Client: What is the target, and where does the binder sit?

Consultant: It is an ANTAR domain-containing protein from Streptomyces, and the site is almost entirely helical. The structures and binding effects here are model predictions, not experimental findings.

Client: The binder is a nanobody, and both chains are numbered sequentially, without an antibody scheme.

Target: MTSSAHDATPTTAESRLRDEVERLRTENRQLHRALASHAVVDQAIGVLTVLGQITPQDGFTVLREASQHTNTRLSAVAEQVLKHAQGAALPEVLRAELRAALARHTGPRSDSSP

Starting binder: EVQLVESGGGLVQPGGSLRLSCAASGRTSSIDGLGWFRQAPGKGRELVASISIRYGATYYPDSVEGRFTISRDNAKRMVYLQMNSLRAEDTAVYYCAAGYSIDSDDDYNYWGQGTQVTVSS

Structure prediction before any mutation:
């Protein structure tokens, strides 16, 4: 039945299928962007746990605070942290914000035990 | 696709408390970011609370920190905003939002219709 499928105007079912494919493609692109963001943020959290002697949760919060205070995407802040871990200088505004945020979460925690 | 429906808004006196609820439905398995935003008349939408499911962390701007608490009940697919010590400047329409990440305040993919909160004597 190849020729009749080719000749037909789209049915309601075919139109709904095309709309669903377009929706799924858009969702797929959004999910791929989210996955890439999660990956770089996770790497930066690892750096911050060492630098600040803080939990991964606090590391995320540090990145989030710096992102909000500098009006910069979370993933972009994370990329700068990774570059800094490899020796690059941080932009001064971001350095100040990251330092301040780390200090808020790097407290004298006398109950930190193994 | 995700649907969000807010409830719990209303009129409250300064210093009072209010709890907003947000019911989520649809395909929520890939949602990582949950947030509450507010918009006062003539102003832009601003984040007042967020939670990252992936990282188990919350964030609050200075204007509401210590007064507002975001929480969720995964089993019920509910998100809550507890608002205490309310002030006139908290008057706004409050929106629940969900996203696949919280990379930027502009990256929330799904939004509710909003619920009005009015703080007035």
């Amino acid at each position: 039945m190849t020729s009749s499928a080719h000749d037909a105007t789209p049915t309601t079912a075919e139109s709904r299928l095309r709309d669903e494919v377009e929706r799924l493609r858009t969702e797929n692109r959004q999910l791929h962007r989210a996955l890439a963001s999660h990956a770089v943020v996770d790497q930066a959290i690892g750096v911050l746990t060492v630098l600040g002697q803080i939990t991964p949760q606090d590391g995320f919060t540090v990145l989030r605070e710096a992102s909000q205070h500098t009006n910069t995407r979370l993933s972009a802040v994370a990329e700068q942290v990774l570059k800094h871990a490899q020796g690059a200088a941080l932009p001064e505004v971001l350095r100040a914000e990251l330092r301040a945020a780390l200090a808020r979460h790097t407290g004298p925690r006398s109950d930190s035990s193994p | 696709e995700v649907q969000l429906v807010e409830s719990g808004g209303g009129l409250v006196q300064p210093g009072g408390s209010l709890r907003l609820s947000c019911a989520a439905s649809g395909r929520t398995s890939s949602i990582d970011g949950l947030g509450w935003f507010r918009q006062a008349p003539g102003k832009g939408r601003e984040l007042v609370a967020s939670i990252s499911i992936r990282y188990g962390a919350t964030y609050y701007p200075d204007s509401v920190e210590g007064r507002f608490t975001i929480s969720r009940d995964n089993a019920k697919r509910m998100v809550y905003l507890q608002m205490n010590s309310l002030r006139a400047e908290d008057t706004a329409v409050y929106y629940c939002a969900a996203g696949y990440s919280i990379d930027s305040d502009d990256d929330y993919n799904y939004w509710g219709q909003g619920t009005q909160v009015t703080v007035s004597s």

Each step modifies the baseline, the best design so far. Does lysine in place of Tyr100, in CDR3, make the binder less effective?

Consultant: Yes, it is predicted to be far less effective. Tyrosine lies against the target's Glu27, Gln30 and Leu31, hydrogen-bonding to Glu27 and, through its backbone, to His38. Lysine keeps only a hydrogen bond to Gln30. A thin, flexible chain probably cannot replace the ring's broad surface.

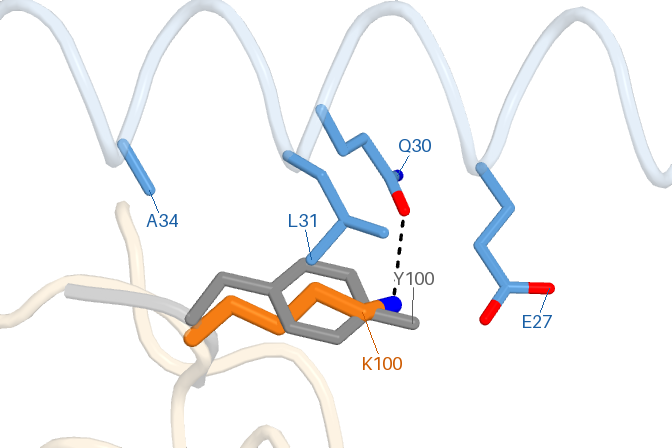
Lysine (orange) in place of Tyr100 (gray), with the target's Glu27, Gln30, Leu31 and Ala34 in blue. Dashes in these pictures mark polar contacts in a single prediction; the description keeps to bonds found in a majority of the models.

Client: Consider serine in place of Tyr55, in CDR2. Does it raise, lower or preserve binding?

Consultant: It lowers predicted binding. Tyrosine covers the target's Val41, Asp42, Ile45 and Phe60 and hydrogen-bonds to Asp42 and the His38 backbone. Serine makes no lasting contact, apparently too short to reach this largely hydrophobic patch.

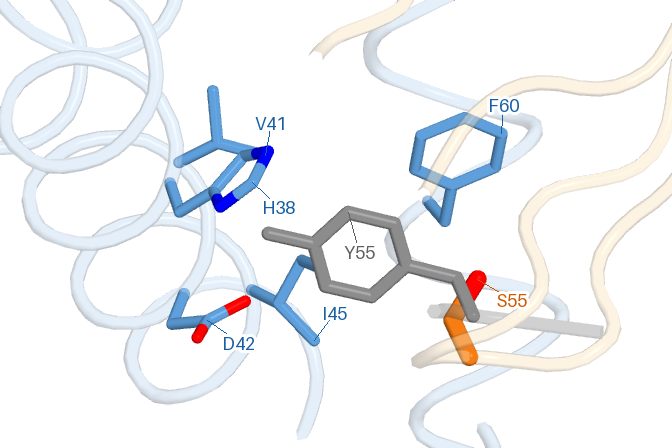
Serine in place of Tyr55, with the target's His38, Val41, Asp42, Ile45 and Phe60.

Client: Is leucine in place of Ser30, in CDR1, favourable or unfavourable?

Consultant: Favourable, the predictions say. Serine only grazes the target's Leu31, whereas leucine settles against it, plausibly burying more hydrophobic surface. Leu30 joins the baseline.

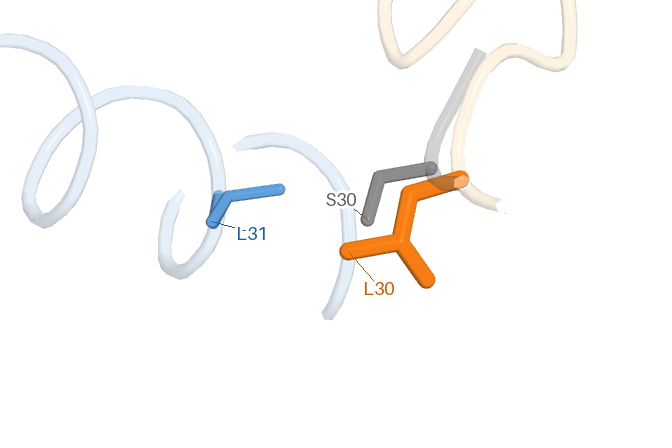
Leucine in place of Ser30, with the target's Leu31.

Client: With phenylalanine in place of Ile102, in CDR3, does the binder lose or gain affinity?

Consultant: It loses a great deal of predicted affinity. Isoleucine rests against the target's Arg64, while phenylalanine meets Phe60 instead. Pairing aromatic rings sounds attractive, but this one may be too bulky or rigid for the space.

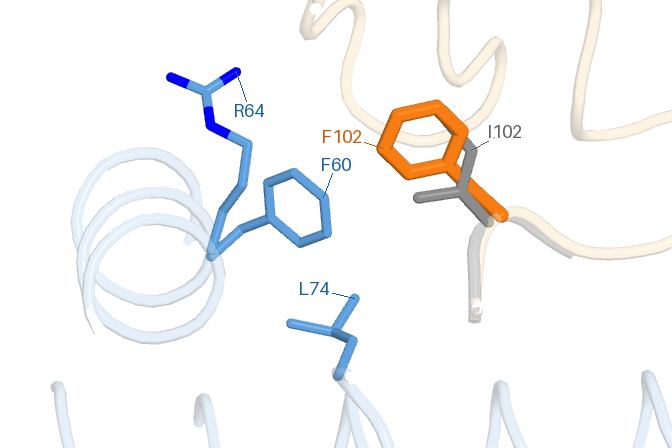
Phenylalanine in place of Ile102, with the target's Phe60, Arg64 and Leu74.

Client: Do leucine in place of Gly56, in CDR2, and serine in place of Asp103, in CDR3, weaken binding?

Consultant: Yes, sharply, in the model. Aspartate forms a salt bridge with the target's Arg73 and hydrogen bonds with Leu74 and Ser75. Serine trades these for a hydrogen bond to Ser37 and contact with Leu74, while the backbone of binder Leu56 bonds to the target's Gln57. The lost aspartate network is the likelier cause, though the mutations are not separated.

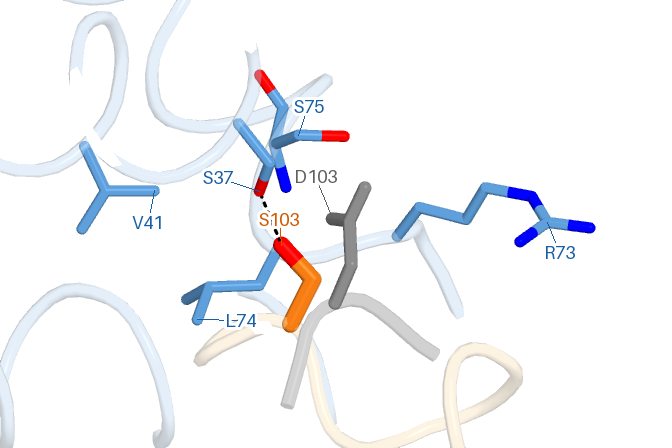
Serine in place of Asp103, with the target's Ser37, Arg73, Leu74 and Ser75.

Client: What does threonine in place of Ser50, in CDR2, do to binding?

Consultant: It is expected to lower it. Serine hydrogen-bonds to the target's Arg64, which threonine hardly reaches. The extra methyl may turn the hydroxyl away from its partner.

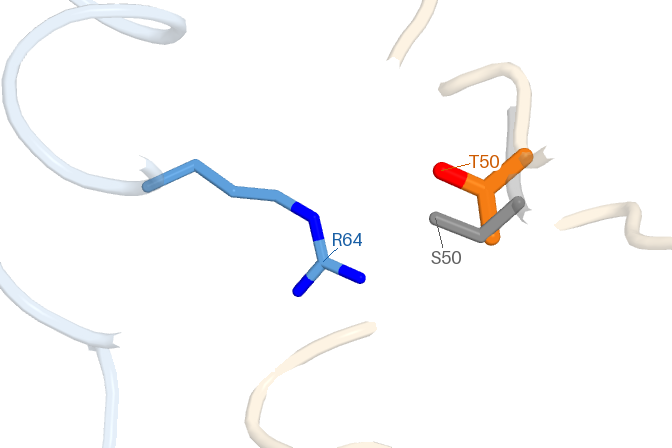
Threonine in place of Ser50, with the target's Arg64.

Client: Would isoleucine in place of Ser101, in CDR3, be favourable?

Consultant: It is computed to be strongly unfavourable. Serine touches the target's Ala34, and isoleucine adds Ser37 and His38. Added contact does not explain a loss, but a branched side chain might crowd the loop against the helix.

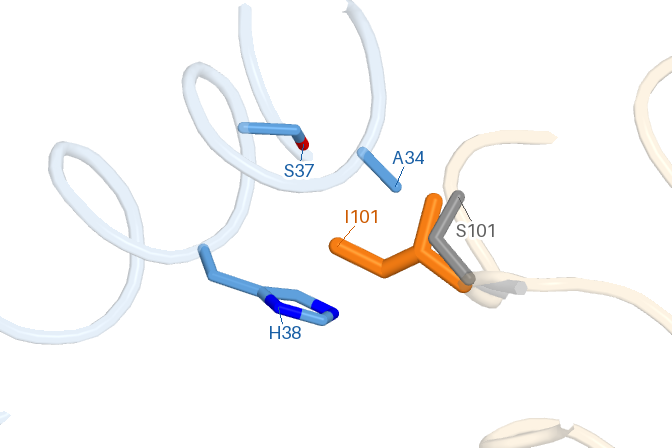
Isoleucine in place of Ser101, with the target's Ala34, Ser37 and His38.

Client: Is affinity lost or gained with leucine in place of Asp105, in CDR3?

Consultant: Much is lost, by prediction. Aspartate hydrogen-bonds to the target's Gln68, while leucine finds no stable partner. The backbone bond between binder Asp103 and target Leu74 also disappears, suggesting that the polar side chain helps position the loop.

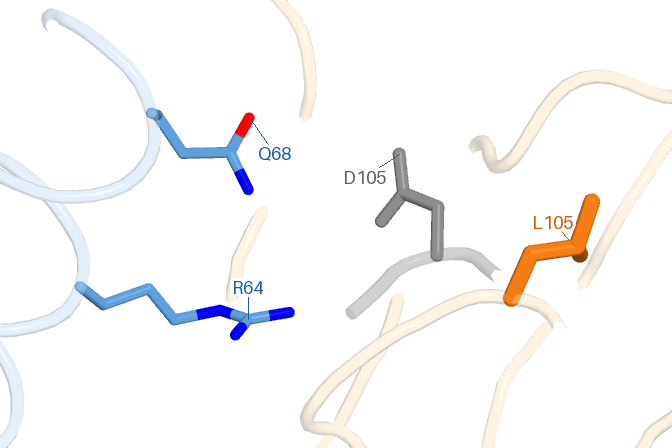
Leucine in place of Asp105, with the target's Arg64 and Gln68.

Client: Does aspartate in place of Asn109, in CDR3, make the binder less effective?

Consultant: Yes, much less effective in the model. Both residues lie against the target's Gln30, and aspartate even adds a salt bridge to Arg33. However, binder Asp103 again loses its backbone bond to target Leu74. Another negative charge may unsettle an already acidic loop.

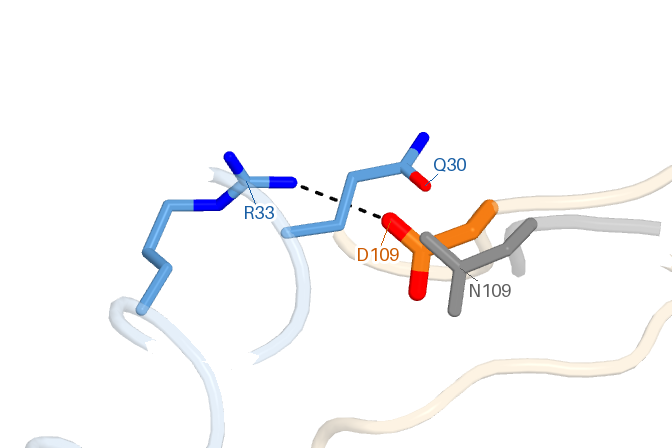
Aspartate in place of Asn109, with the target's Gln30 and Arg33.

Client: Consider glutamine in place of Tyr100 with aspartate in place of Ile102. How does binding respond?

Consultant: Predicted binding falls steeply, and the pose shifts. Glutamine still touches the target's Gln30 and Leu31 but lacks tyrosine's bonds to Glu27 and His38. Aspartate exchanges contact with Arg64 for a backbone bond to Arg73. Both mutations remove hydrophobic surface, so either could be responsible.

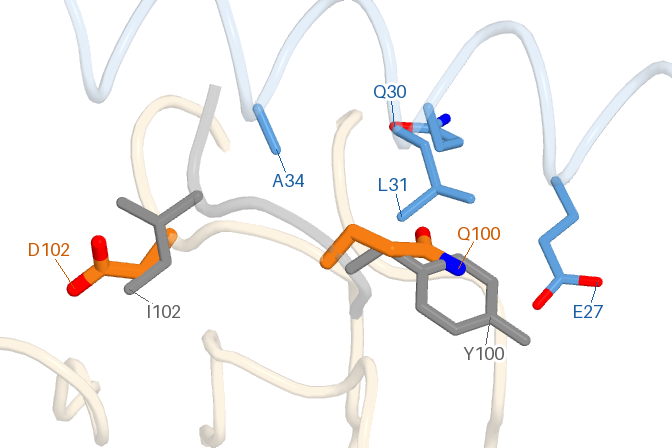
Glutamine in place of Tyr100 and aspartate in place of Ile102, with the old binder overlaid on the new pose near the target's Glu27, Gln30 and Leu31.

Client: Are alanine in place of Gly99 and leucine in place of Ile102, both in CDR3, favourable or unfavourable?

Consultant: Together they are predicted to be favourable, and both enter the baseline. Leucine lies against the target's Phe60 and makes a backbone hydrogen bond to Arg64, which isoleucine only rested against. Binder Asp103 gains a bond to target Ser37, and binder Asp105 a salt bridge to Arg64. Position 99 has no lasting target contact either way, though alanine might stiffen the loop. Neither mutation can be credited alone.

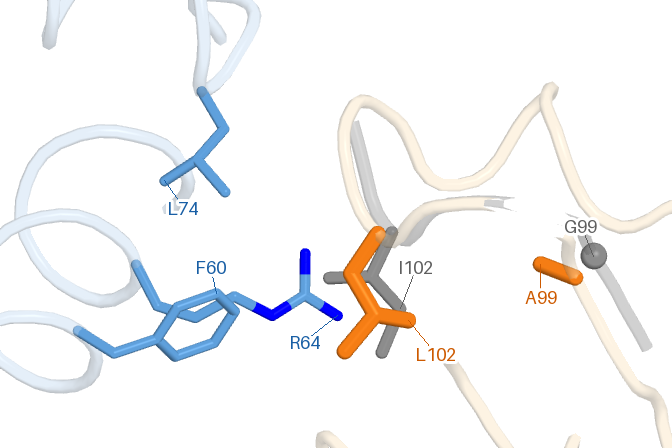
Leucine in place of Ile102 and alanine in place of Gly99, with the target's Phe60, Arg64 and Leu74.

Client: Does leucine in place of Asp103 lose or gain affinity against that baseline?

Consultant: It loses heavily, according to the predictions. Leucine touches the target's Ser37, His38, Val41, Phe60 and Leu74, but forfeits the Arg73 salt bridge and the hydrogen bonds to Ser37, Leu74 and Ser75. Broad nonpolar contact seems a poor substitute for well-aimed polar bonds here.

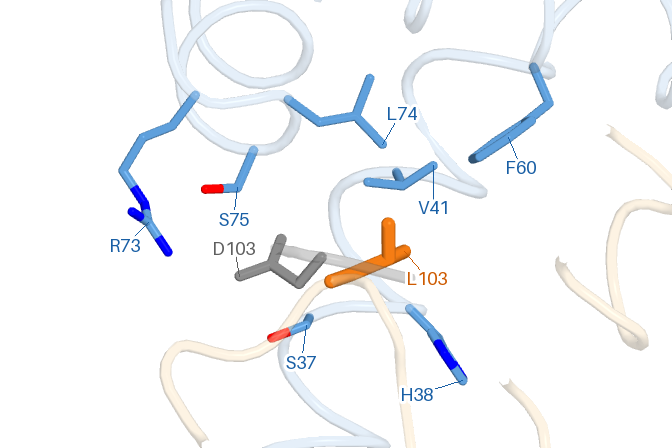
Leucine in place of Asp103, with the target's Ser37, Phe60, Arg73, Leu74 and Ser75.

Client: Do arginine in place of Ser50 and proline in place of Tyr55 impair binding?

Consultant: Yes, severely by prediction, and no reliable pose emerges, so the new contacts are unknown. In the baseline, serine bonds to the target's Arg64, while tyrosine bonds to Asp42 and covers Ile45 through to Pro56, Gln57 and Phe60 across the patch. Arginine might repel Arg64, and proline might distort CDR2.

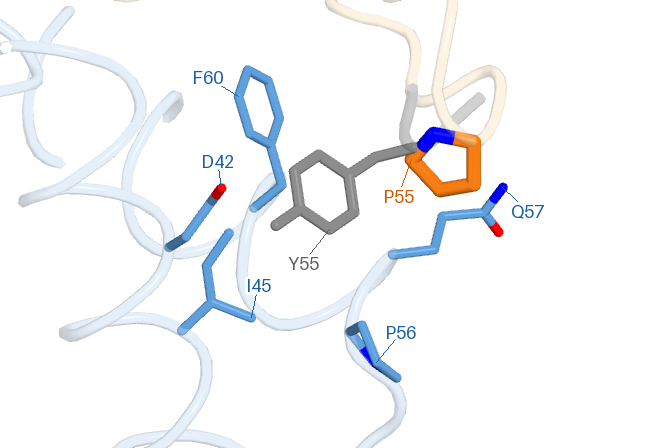
Proline in place of Tyr55, with the variant overlaid on the earlier pose near the target's Asp42, Ile45 and Phe60.

Client: On the present baseline, does serine in place of Tyr55 raise, lower or preserve binding?

Consultant: It lowers modelled binding greatly. Serine retains contact with the target's Phe60 but gives up Asp42, Ile45, Pro56 and Gln57, and neighbouring binder Gly56 loses its backbone bond to Gln57. The improved CDR3 apparently cannot make up for the ring.

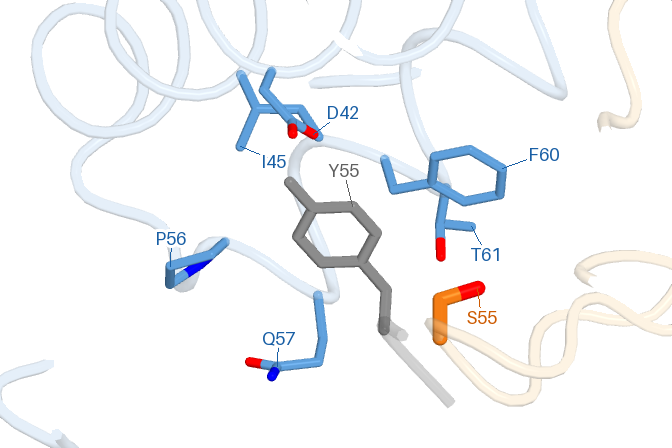
Serine in place of Tyr55, with the target's Asp42, Ile45, Pro56, Gln57 and Phe60.

Client: Is threonine in place of Arg54, in CDR2, with glycine in place of Tyr55 favourable?

Consultant: The pair is predicted to be very unfavourable, with no trustworthy pose. Arginine ordinarily leans on the target's His38 and forms a salt bridge with Asp42. Removing it along with the tyrosine takes away both partners of Asp42, though arginine's own share is unclear.

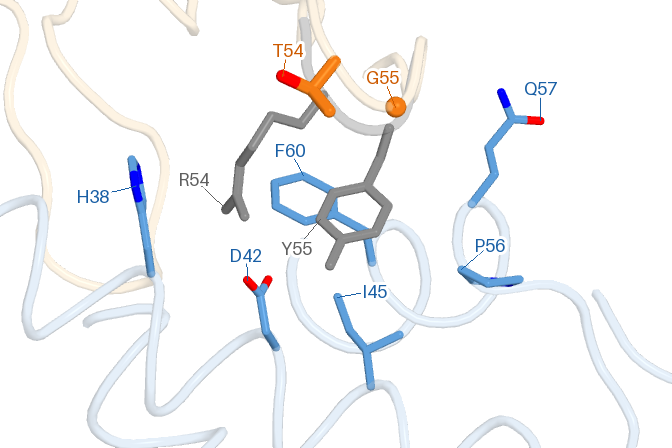
Glycine in place of Tyr55 and threonine in place of Arg54, with the variant overlaid on the earlier pose near the target's His38, Asp42 and Phe60.

Client: Does the binder lose or gain affinity with aspartate in place of Gly56?

Consultant: Neither, as predicted affinity is about the same. Both residues bond to the target's Gln57 through their backbone, which may be why the side chain matters little. The baseline keeps glycine.

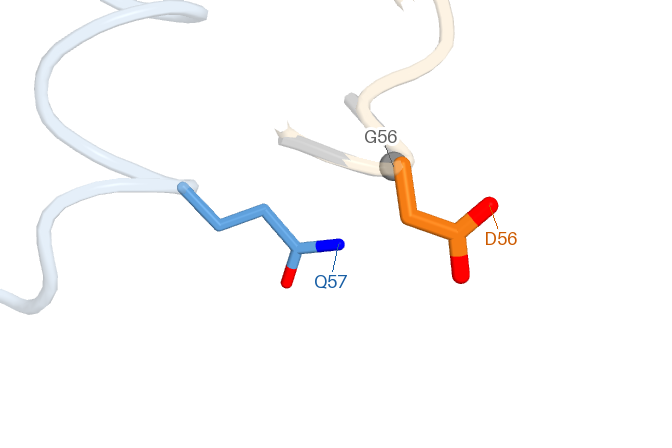
Aspartate in place of Gly56, with the target's Gln57.

Client: Do leucine in place of Tyr55 and asparagine in place of Tyr59, also in CDR2, make it less effective?

Consultant: Yes, it is expected to be less effective. Leucine keeps only the target's Phe60 and has no hydroxyl for Asp42. Asparagine keeps Arg64 but loses Glu65 and Gln68. Both smaller residues cover less surface, and either may contribute.

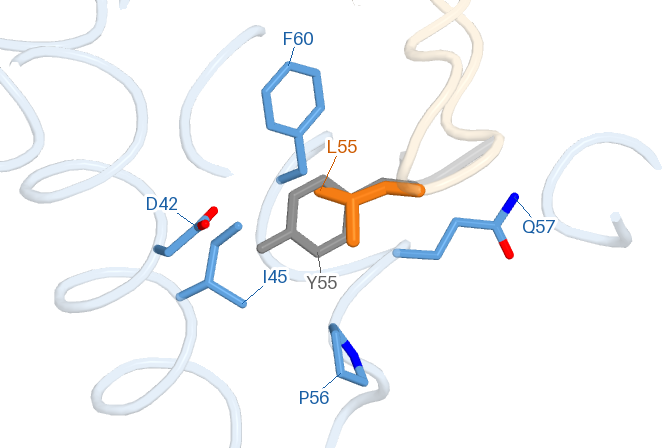
Leucine in place of Tyr55, with the target's Asp42, Ile45, Pro56, Gln57 and Phe60.

Client: Consider phenylalanine in place of Tyr108, in CDR3. What happens to binding?

Consultant: Predicted binding rises, and this becomes the baseline. Tyrosine merely brushes the target's Arg64, and phenylalanine makes no persistent target contact. Meanwhile, binder Leu102 gains contact with Arg64, and binder Asn109 with target Gln30. The benefit is probably indirect, with the loop settling better without the hydroxyl.

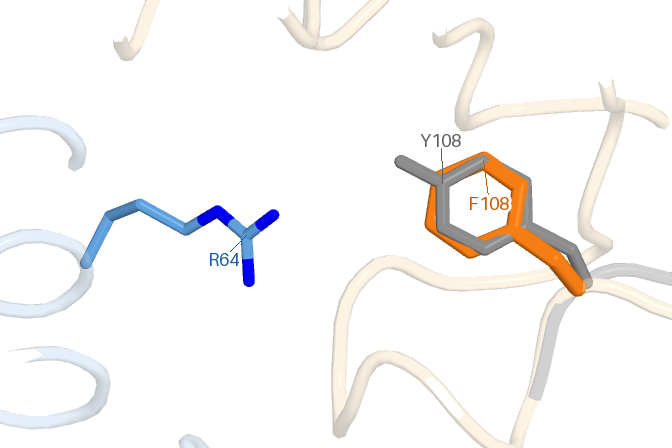
Phenylalanine in place of Tyr108, with the target's Arg64.

Client: Which design is best overall?

Consultant: The one carrying Leu30, Ala99, Leu102 and Phe108. It is predicted to bind far better than the start, with a confidently modelled interface.

Final binder: EVQLVESGGGLVQPGGSLRLSCAASGRTSLIDGLGWFRQAPGKGRELVASISIRYGATYYPDSVEGRFTISRDNAKRMVYLQMNSLRAEDTAVYYCAAAYSLDSDDDFNYWGQGTQVTVSS

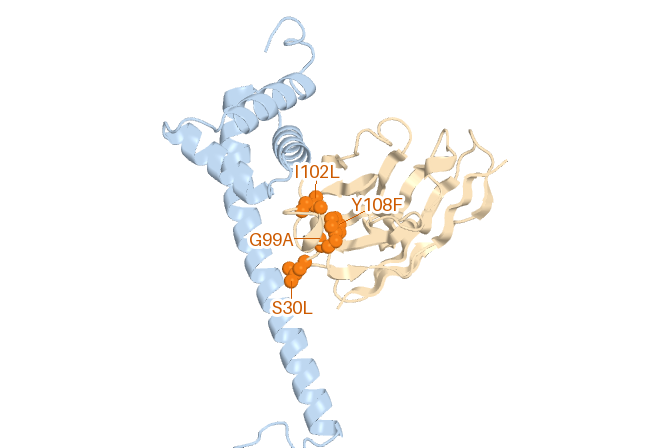
The whole final complex, with the target pale blue, the binder pale orange and the side chains that differ from the start as orange spheres.

Client: So what does this target want from a binder?

Consultant: The predictions favour tyrosines at binder positions 55 and 100, each combining a broad ring with a hydrogen bond, to the target's Asp42 and Glu27 respectively. They favour aspartate at 103 for the target's Arg73, Leu74 and Ser75, and at 105 for Arg64 and Gln68. Leucine suits position 30, against target Leu31, and, alongside binder Ala99, position 102, against target Phe60 and Arg64. Phenylalanine at 108 seems to help indirectly. Binder Arg54 and Tyr59 look worth keeping, although neither is changed alone.

They also favour leaving small serines at 50 and 101, and avoiding phenylalanine at 102, aspartate at 109, and leucine at 103 or 105. An added contact or salt bridge does not ensure better predicted binding, especially when existing polar bonds are lost.